# Exploring a nanobody interface with CyaY

The target was the iron-sulfur cluster assembly protein CyaY from Rhodocyclales.

Target sequence: MEENEFNGLAEKVLAEIEAGLERSGADLDFELGAGGVLEVEFADGAKMVINRHAASREIWVAARSGGFHFRHDGSAWRDTRDGAELFAKLEALVSAQVGEPVTLR

Starting nanobody, numbered sequentially: EVQLVESGGGLVQAGESLRLSCAASGSISGILLMGWYRQPPGKQREGVAAITAEGLKVYAESVKGRFAISKANAKNTVYLQMNSLRPEDTAVYYCKVVDLSGGYWGQGTQVTVSS

In silico complex, binder last:
Amino acid sequence: MEENEFNGLAEKVLAEIEAGLERSGADLDFELGAGGVLEVEFADGAKMVINRHAASREIWVAARSGGFHFRHDGSAWRDTRDGAELFAKLEALVSAQVGEPVTLR
Amino acid sequence: EVQLVESGGGLVQAGESLRLSCAASGSISGILLMGWYRQPPGKQREGVAAITAEGLKVYAESVKGRFAISKANAKNTVYLQMNSLRPEDTAVYYCKVVDLSGGYWGQGTQVTVSS
């Protein structure tokens, strides 16, 4: 995958995640900063950081439970370790951290 | 394709209990989260309870202490025990299952609580 194609896909999905967080109404704060770094802060002060890693063509998620890496397979972003779709993994992680059910899509 | 079948809804009086169940069938690839959402009359859908693959249970504040979520992994089934029901619990209750491929919604089951 060329870097420009990766950047376009990454920018789109980060915007989609931001929109999903906004719609969720969950007790959390978030900001999509310059350079495409999405920071999420939970009510207990814990943070989740979602960013792009252009060298590997991956989206990286740093959460309390660990680091997750996602690569685009042509149709969806998939966890490089277990194959989980990005929003499926994020919904599970965010729900666990918030302490309430959260849906992002 | 995954199919979700909810059951257990109905009409009850305030203070009574109901138990919802949701059975998932089809090509399920590693469940990450199962849960219940509800849509009260004239309102948007809201989260009620969810259980992770590891067994962590989370609840909306409005139902804590009254509702209990559980699952039967061998049957890909999630349950919601709803105790001490109140009129404001009246809603269509939807099951949601999140597996490795994404999220799936049930068709909904009506719960009506009269005073």

Every structure and outcome here came from comparing computed predictions, and none was measured.

## Round 1: L56V

We began in the binder's CDR2, where Leu56, resting against the target's Ala96, was shortened to valine. The substitution was predicted to be tolerated, with no real gain, so the starting design remained our baseline, the best design so far. Valine only grazed Ala96, while the binder's Tyr37 went from packing against the target's Thr103 to hydrogen bonding with it. Close packing at position 56 seemed dispensable.

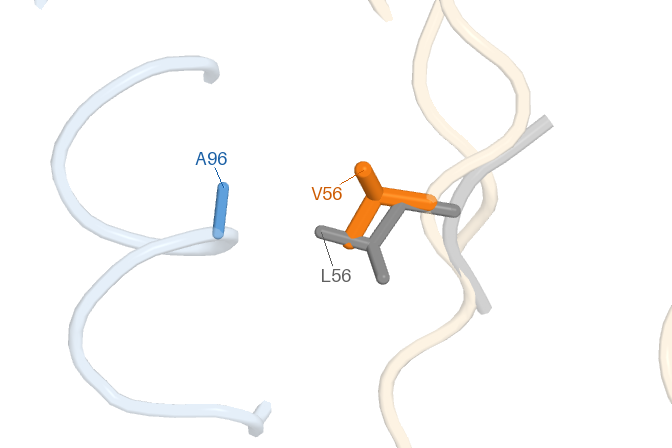
L56V beside the target's Ala96, with the old side chain in gray, the new one in orange and target residues in blue. Dashes in these pictures mark polar contacts in a single prediction; the description keeps to bonds found in a majority of the models.

## Round 2: L100P

In CDR3, Leu100 lay against the target's Ala84 and made a backbone-to-backbone hydrogen bond with Glu85. Replacing it with proline was predicted to be severely damaging, and the nanobody could no longer be placed reliably. Proline lacks an amide hydrogen and restricts the backbone, so it probably disrupted that pairing.

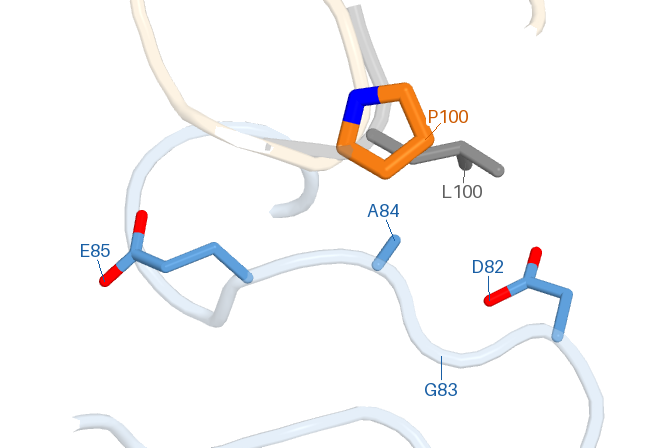
L100P near the target's Asp82, Gly83, Ala84 and Glu85.

## Round 3: A50T

Ala50, a CDR2 residue touching the target's Pro101, became threonine. This variant came out far behind in the prediction, with no dependable binding arrangement. A likely explanation is that the space beside Pro101 suited a methyl group better than a larger, polar branch.

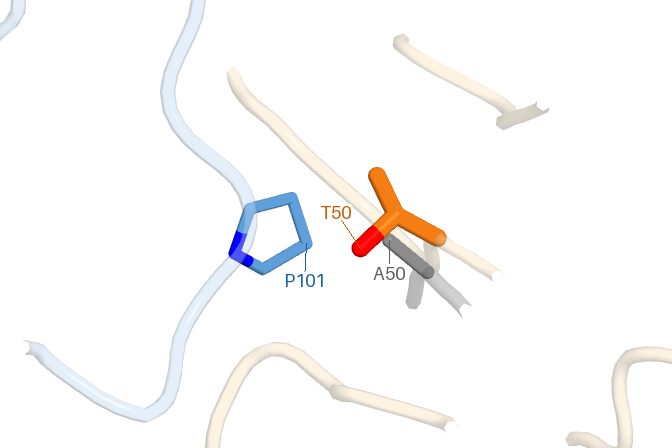
A50T beside the target's Pro101.

## Round 4: V58Y

Also in CDR2, Val58 sat against the target's loop of Gly99, Glu100 and Pro101. Tyrosine in its place was predicted to be highly damaging. No trustworthy complex emerged, so we could only suspect that the long, hydroxyl-tipped ring was hard to accommodate.

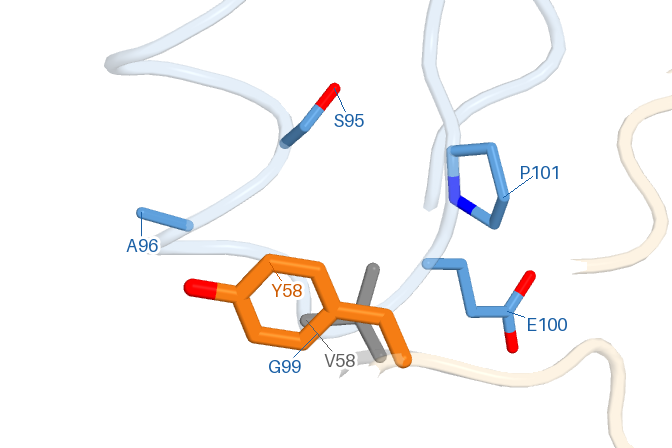
V58Y with the target's Ala96, Gly99, Glu100 and Pro101.

## Round 5: V58L and Y59F

The same loop-facing Val58 now became leucine, while its neighbor Tyr59, whose backbone bonded to that of the target's Gly99, became phenylalanine. The pair came out ahead in the prediction and became the baseline.

Leu58 gave up Pro101, kept Gly99 and Glu100, and reached Ser95 and Ala96 on the target's helix. Phe59 preserved the backbone bond. Leucine's longer reach may have helped, but this round could not separate the two substitutions.

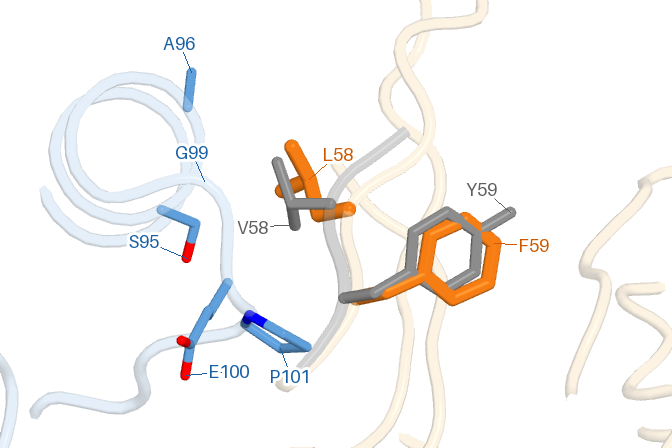
V58L and Y59F with the target's Ser95, Ala96, Gly99, Glu100 and Pro101.

## Round 6: L32I and A50K

Leu32 in CDR1, which touched the target's Ala88, became isoleucine, and Ala50, beside the target's Pro101, became lysine. Together they were predicted to be severely damaging, leaving the binder's placement uncertain. Crowding at position 50 would fit the threonine result, although the altered branching at position 32 could also have contributed.

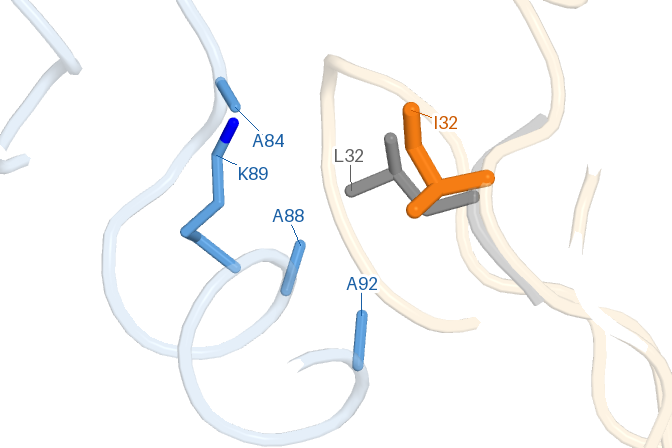
L32I, with the variant laid onto the earlier design's pose, near the target's Ala84, Ala88, Lys89 and Ala92.

## Round 7: G30R

Gly30 in CDR1 had no consistent contact with the target. Arginine there was predicted to be advantageous and was carried forward. It formed a salt bridge with Asp82 in a target loop, a gain that apparently outweighed its proximity to the target's positively charged Lys89.

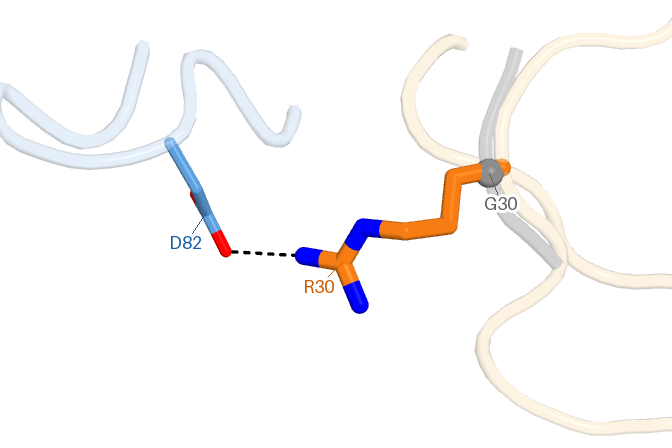
G30R beside the target's Asp82.

## Round 8: F59G and L100R

Phe59, backbone-paired with the target's Gly99, became glycine, and Leu100 became arginine. In the baseline, that leucine met the target's Ala84 and Glu85 as before, and its backbone also bonded to Arg78. The combination came out behind in the prediction.

Both backbone pairings survived. Arg100 lost the Arg78 bond and gained one to the backbone of the target's Asp82, while the binder's Arg30 lost its salt bridge there. The arginines may have competed, though glycine might also have loosened CDR2.

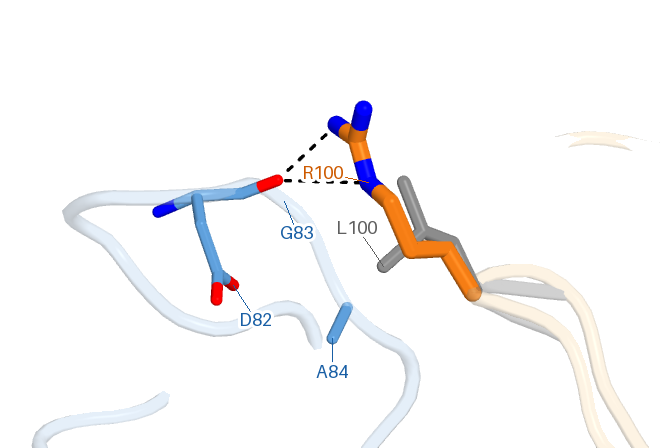
L100R near the target's Asp82, Gly83 and Ala84.

## Round 9: V98N

Val98 in CDR3, lying against Ala88 on the target's helix, became asparagine. The substitution was predicted to be advantageous and joined the baseline.

Asn98 kept that packing and added hydrogen bonds to the target's Glu91 and the backbone of Ala88. The binder's Leu32 and Leu33 now reached the target's Lys89 and Ala92, respectively, and the binder's Lys96 traded its hydrogen bond to the target's Thr103 for packing. A compact amide able to donate hydrogen bonds seemed well matched to this helix.

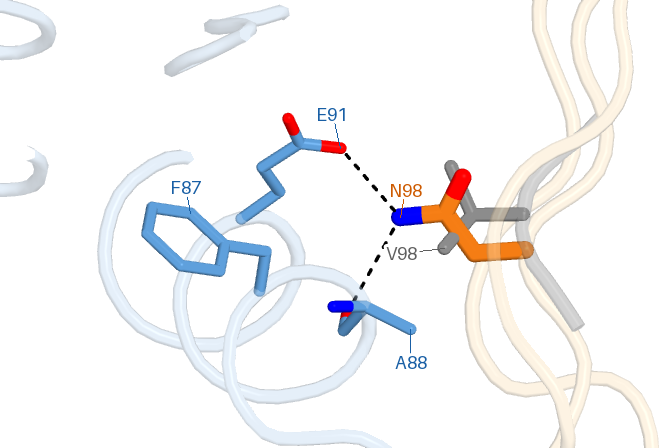
V98N with the target's Phe87, Ala88 and Glu91.

## Round 10: L100Y

We returned to Leu100, still contacting the target's Arg78, Ala84 and Glu85, this time with tyrosine. In the prediction, the variant came out behind. Tyr100 retained those contacts and also leaned on the target's Asp82, and again the binder's Arg30 lost its salt bridge. This suggested that larger residues at position 100 interfered with Arg30's access to its partner.

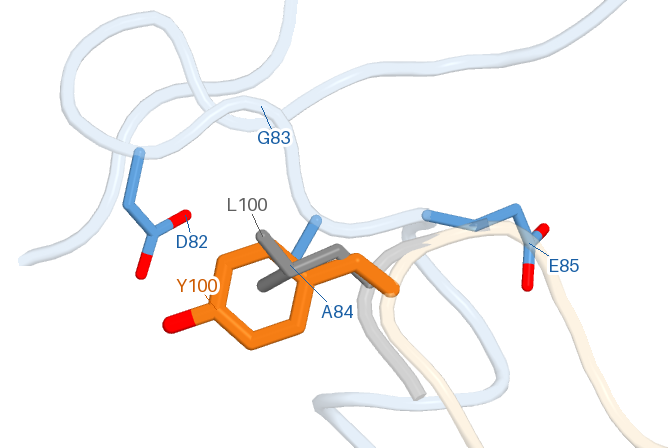
L100Y near the target's Asp82, Gly83, Ala84 and Glu85.

## Round 11: L58V and N98V

Leu58, spanning the target's helix and adjoining loop, and Asn98, bonded to the target's Ala88 and Glu91, both reverted to valine. This was predicted to be strongly damaging.

Val58 retreated to the loop, Val98 lacked the amide's hydrogen bonds, and the CDR1 packing gained in round 9 disappeared. A poorer fit to the helix probably explained the drop, though each substitution's share was unresolved.

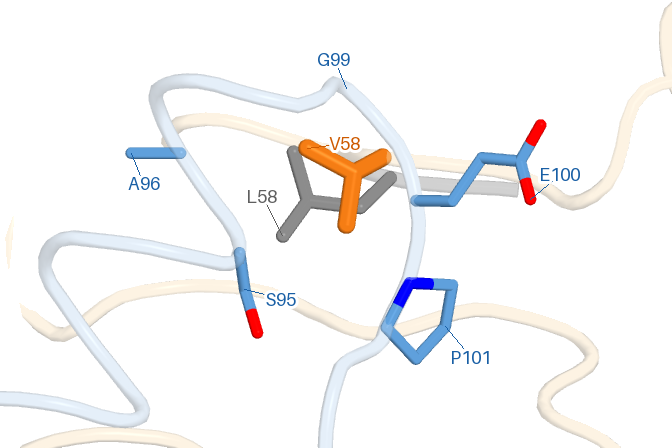
L58V with the target's Ser95, Ala96, Gly99, Glu100 and Pro101.

## Round 12: L58F and N98G

At the same helix-contacting positions, Leu58 became phenylalanine and Asn98 became glycine. The design came out far behind in the prediction.

Phe58 kept leucine's partners, but Gly98 made no lasting contact, and the binder's Leu32, Leu33 and Leu56 lost packing against the helix. New hydrogen bonds from the binder's Lys96 and Trp105 to the target's C-terminal stretch did not compensate. Losing the amide was a plausible cause, but the ring could also have disturbed its neighbors.

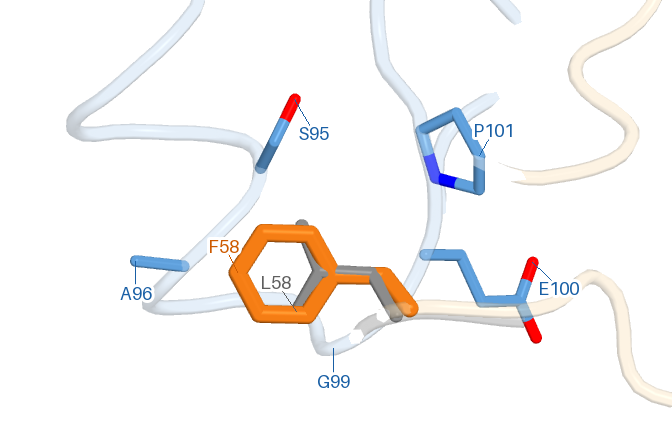
L58F with the target's Ser95, Ala96, Gly99, Glu100 and Pro101.

## Round 13: N98D

Next, Asn98 alone changed, its amide facing the target's Ala88 and Glu91 replaced by aspartate's carboxylate. The substitution was predicted to be damaging. Asp98 still touched Ala88, but lost the hydrogen bonds and put a negative charge near Glu91. With the shape nearly unchanged, the missing donor and charge repulsion were the likely causes.

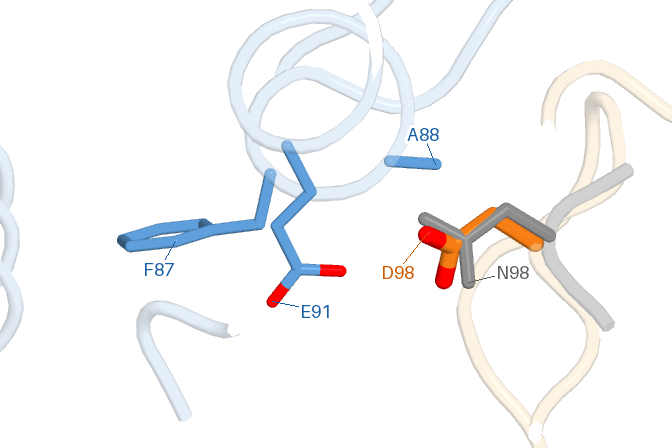
N98D with the target's Phe87, Ala88 and Glu91.

## Round 14: N98L

Leucine then replaced Asn98 opposite the target's Ala88 and Glu91. The prediction put this variant far behind the baseline. Leu98 packed against Ala88, Glu91 and Ala92, but the amide's hydrogen bonds vanished, as did CDR1's contacts with the target's Lys89 and Ala92. The hydrophobic side chain may have left Glu91 poorly satisfied while holding CDR1 away.

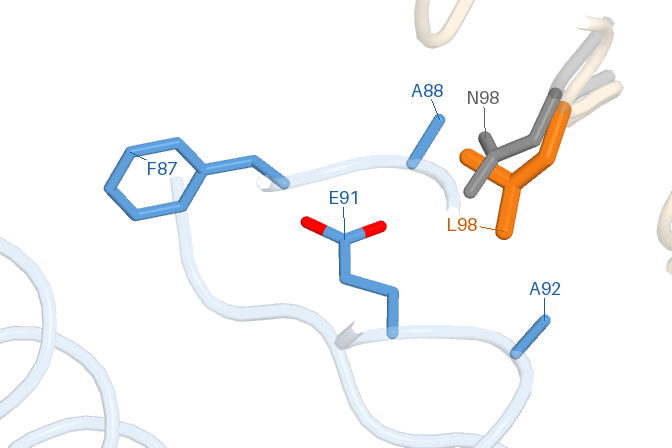
N98L with the target's Phe87, Ala88, Glu91 and Ala92.

## Round 15: S101A

Ser101 in CDR3 only brushed the target's Arg78 and Glu85. Alanine there came out about level in the prediction, and the baseline kept serine. Ala101 bonded to Arg78 through its backbone, and the serine hydroxyl appeared to contribute little.

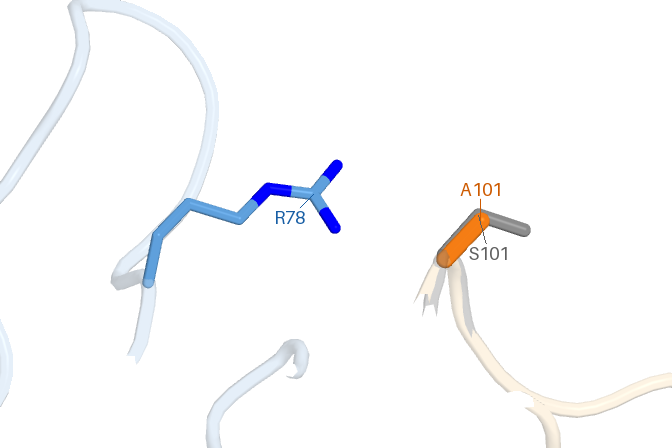
S101A beside the target's Arg78.

## Round 16: L58I

Leu58, against the target's Ser95, Ala96, Gly99 and Glu100, became isoleucine. This was predicted to be tolerated, without improving on the baseline, which kept leucine.

Ile58 exchanged Ala96 for Pro101. The binder's Phe59 lost its backbone bond to Gly99, but the binder's Glu61 also no longer sat near the like-charged Glu100, so losses and gains may have balanced.

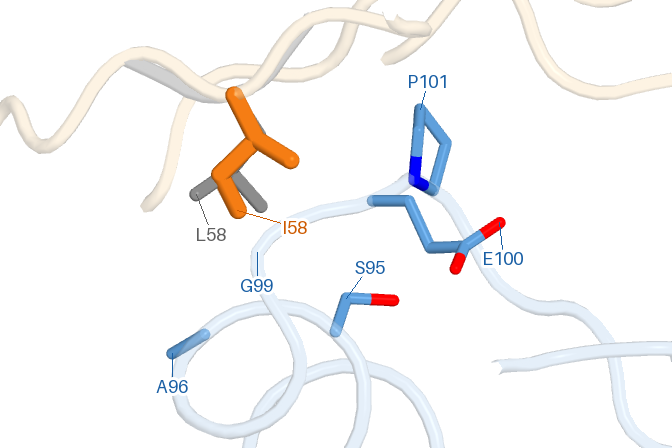
L58I with the target's Ser95, Ala96, Gly99, Glu100 and Pro101.

## The resulting design: G30R, V58L, Y59F and V98N

The best design overall was the one from round 9. It came out far ahead of the start in the prediction, with a confidently modelled interface.

Final sequence: EVQLVESGGGLVQAGESLRLSCAASGSISRILLMGWYRQPPGKQREGVAAITAEGLKLFAESVKGRFAISKANAKNTVYLQMNSLRPEDTAVYYCKVNDLSGGYWGQGTQVTVSS

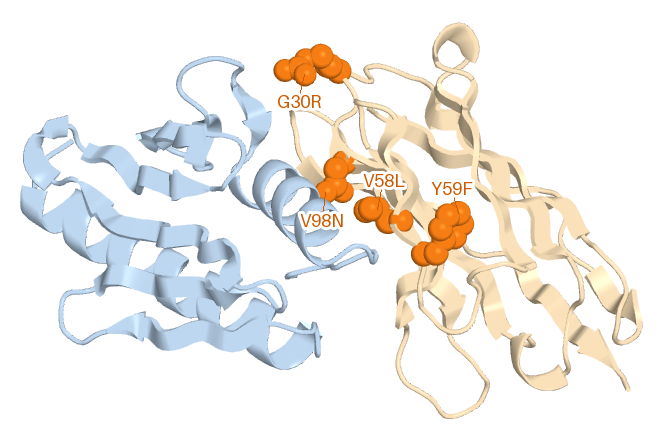
The whole final complex, with the target in pale blue, the binder in pale orange and side chains that differ from the start as orange spheres.

So what did CyaY want from a binder? Along its helix, the predictions favored a compact hydrogen-bond donor, asparagine, at binder position 98, alongside Lys96's salt bridge to the target's Glu91 and hydrophobic packing from the binder's Leu32 and Leu33.

Around the target's Gly99 to Thr103 loop, they favored leucine or isoleucine at position 58 and a small alanine at 50, with the binder's Tyr37 and Trp105 supplying aromatic packing. Near the target's Asp82, they favored arginine at 30, with leucine at 100 preserving the backbone pairing to the target's Glu85. Binder positions 56 and 101 accepted modest trimming.

The predictions argued against enlarging position 50, placing tyrosine at 58, putting an acidic or hydrophobic side chain at 98, or giving position 100 a proline or a side chain large enough to encroach on the target's Asp82.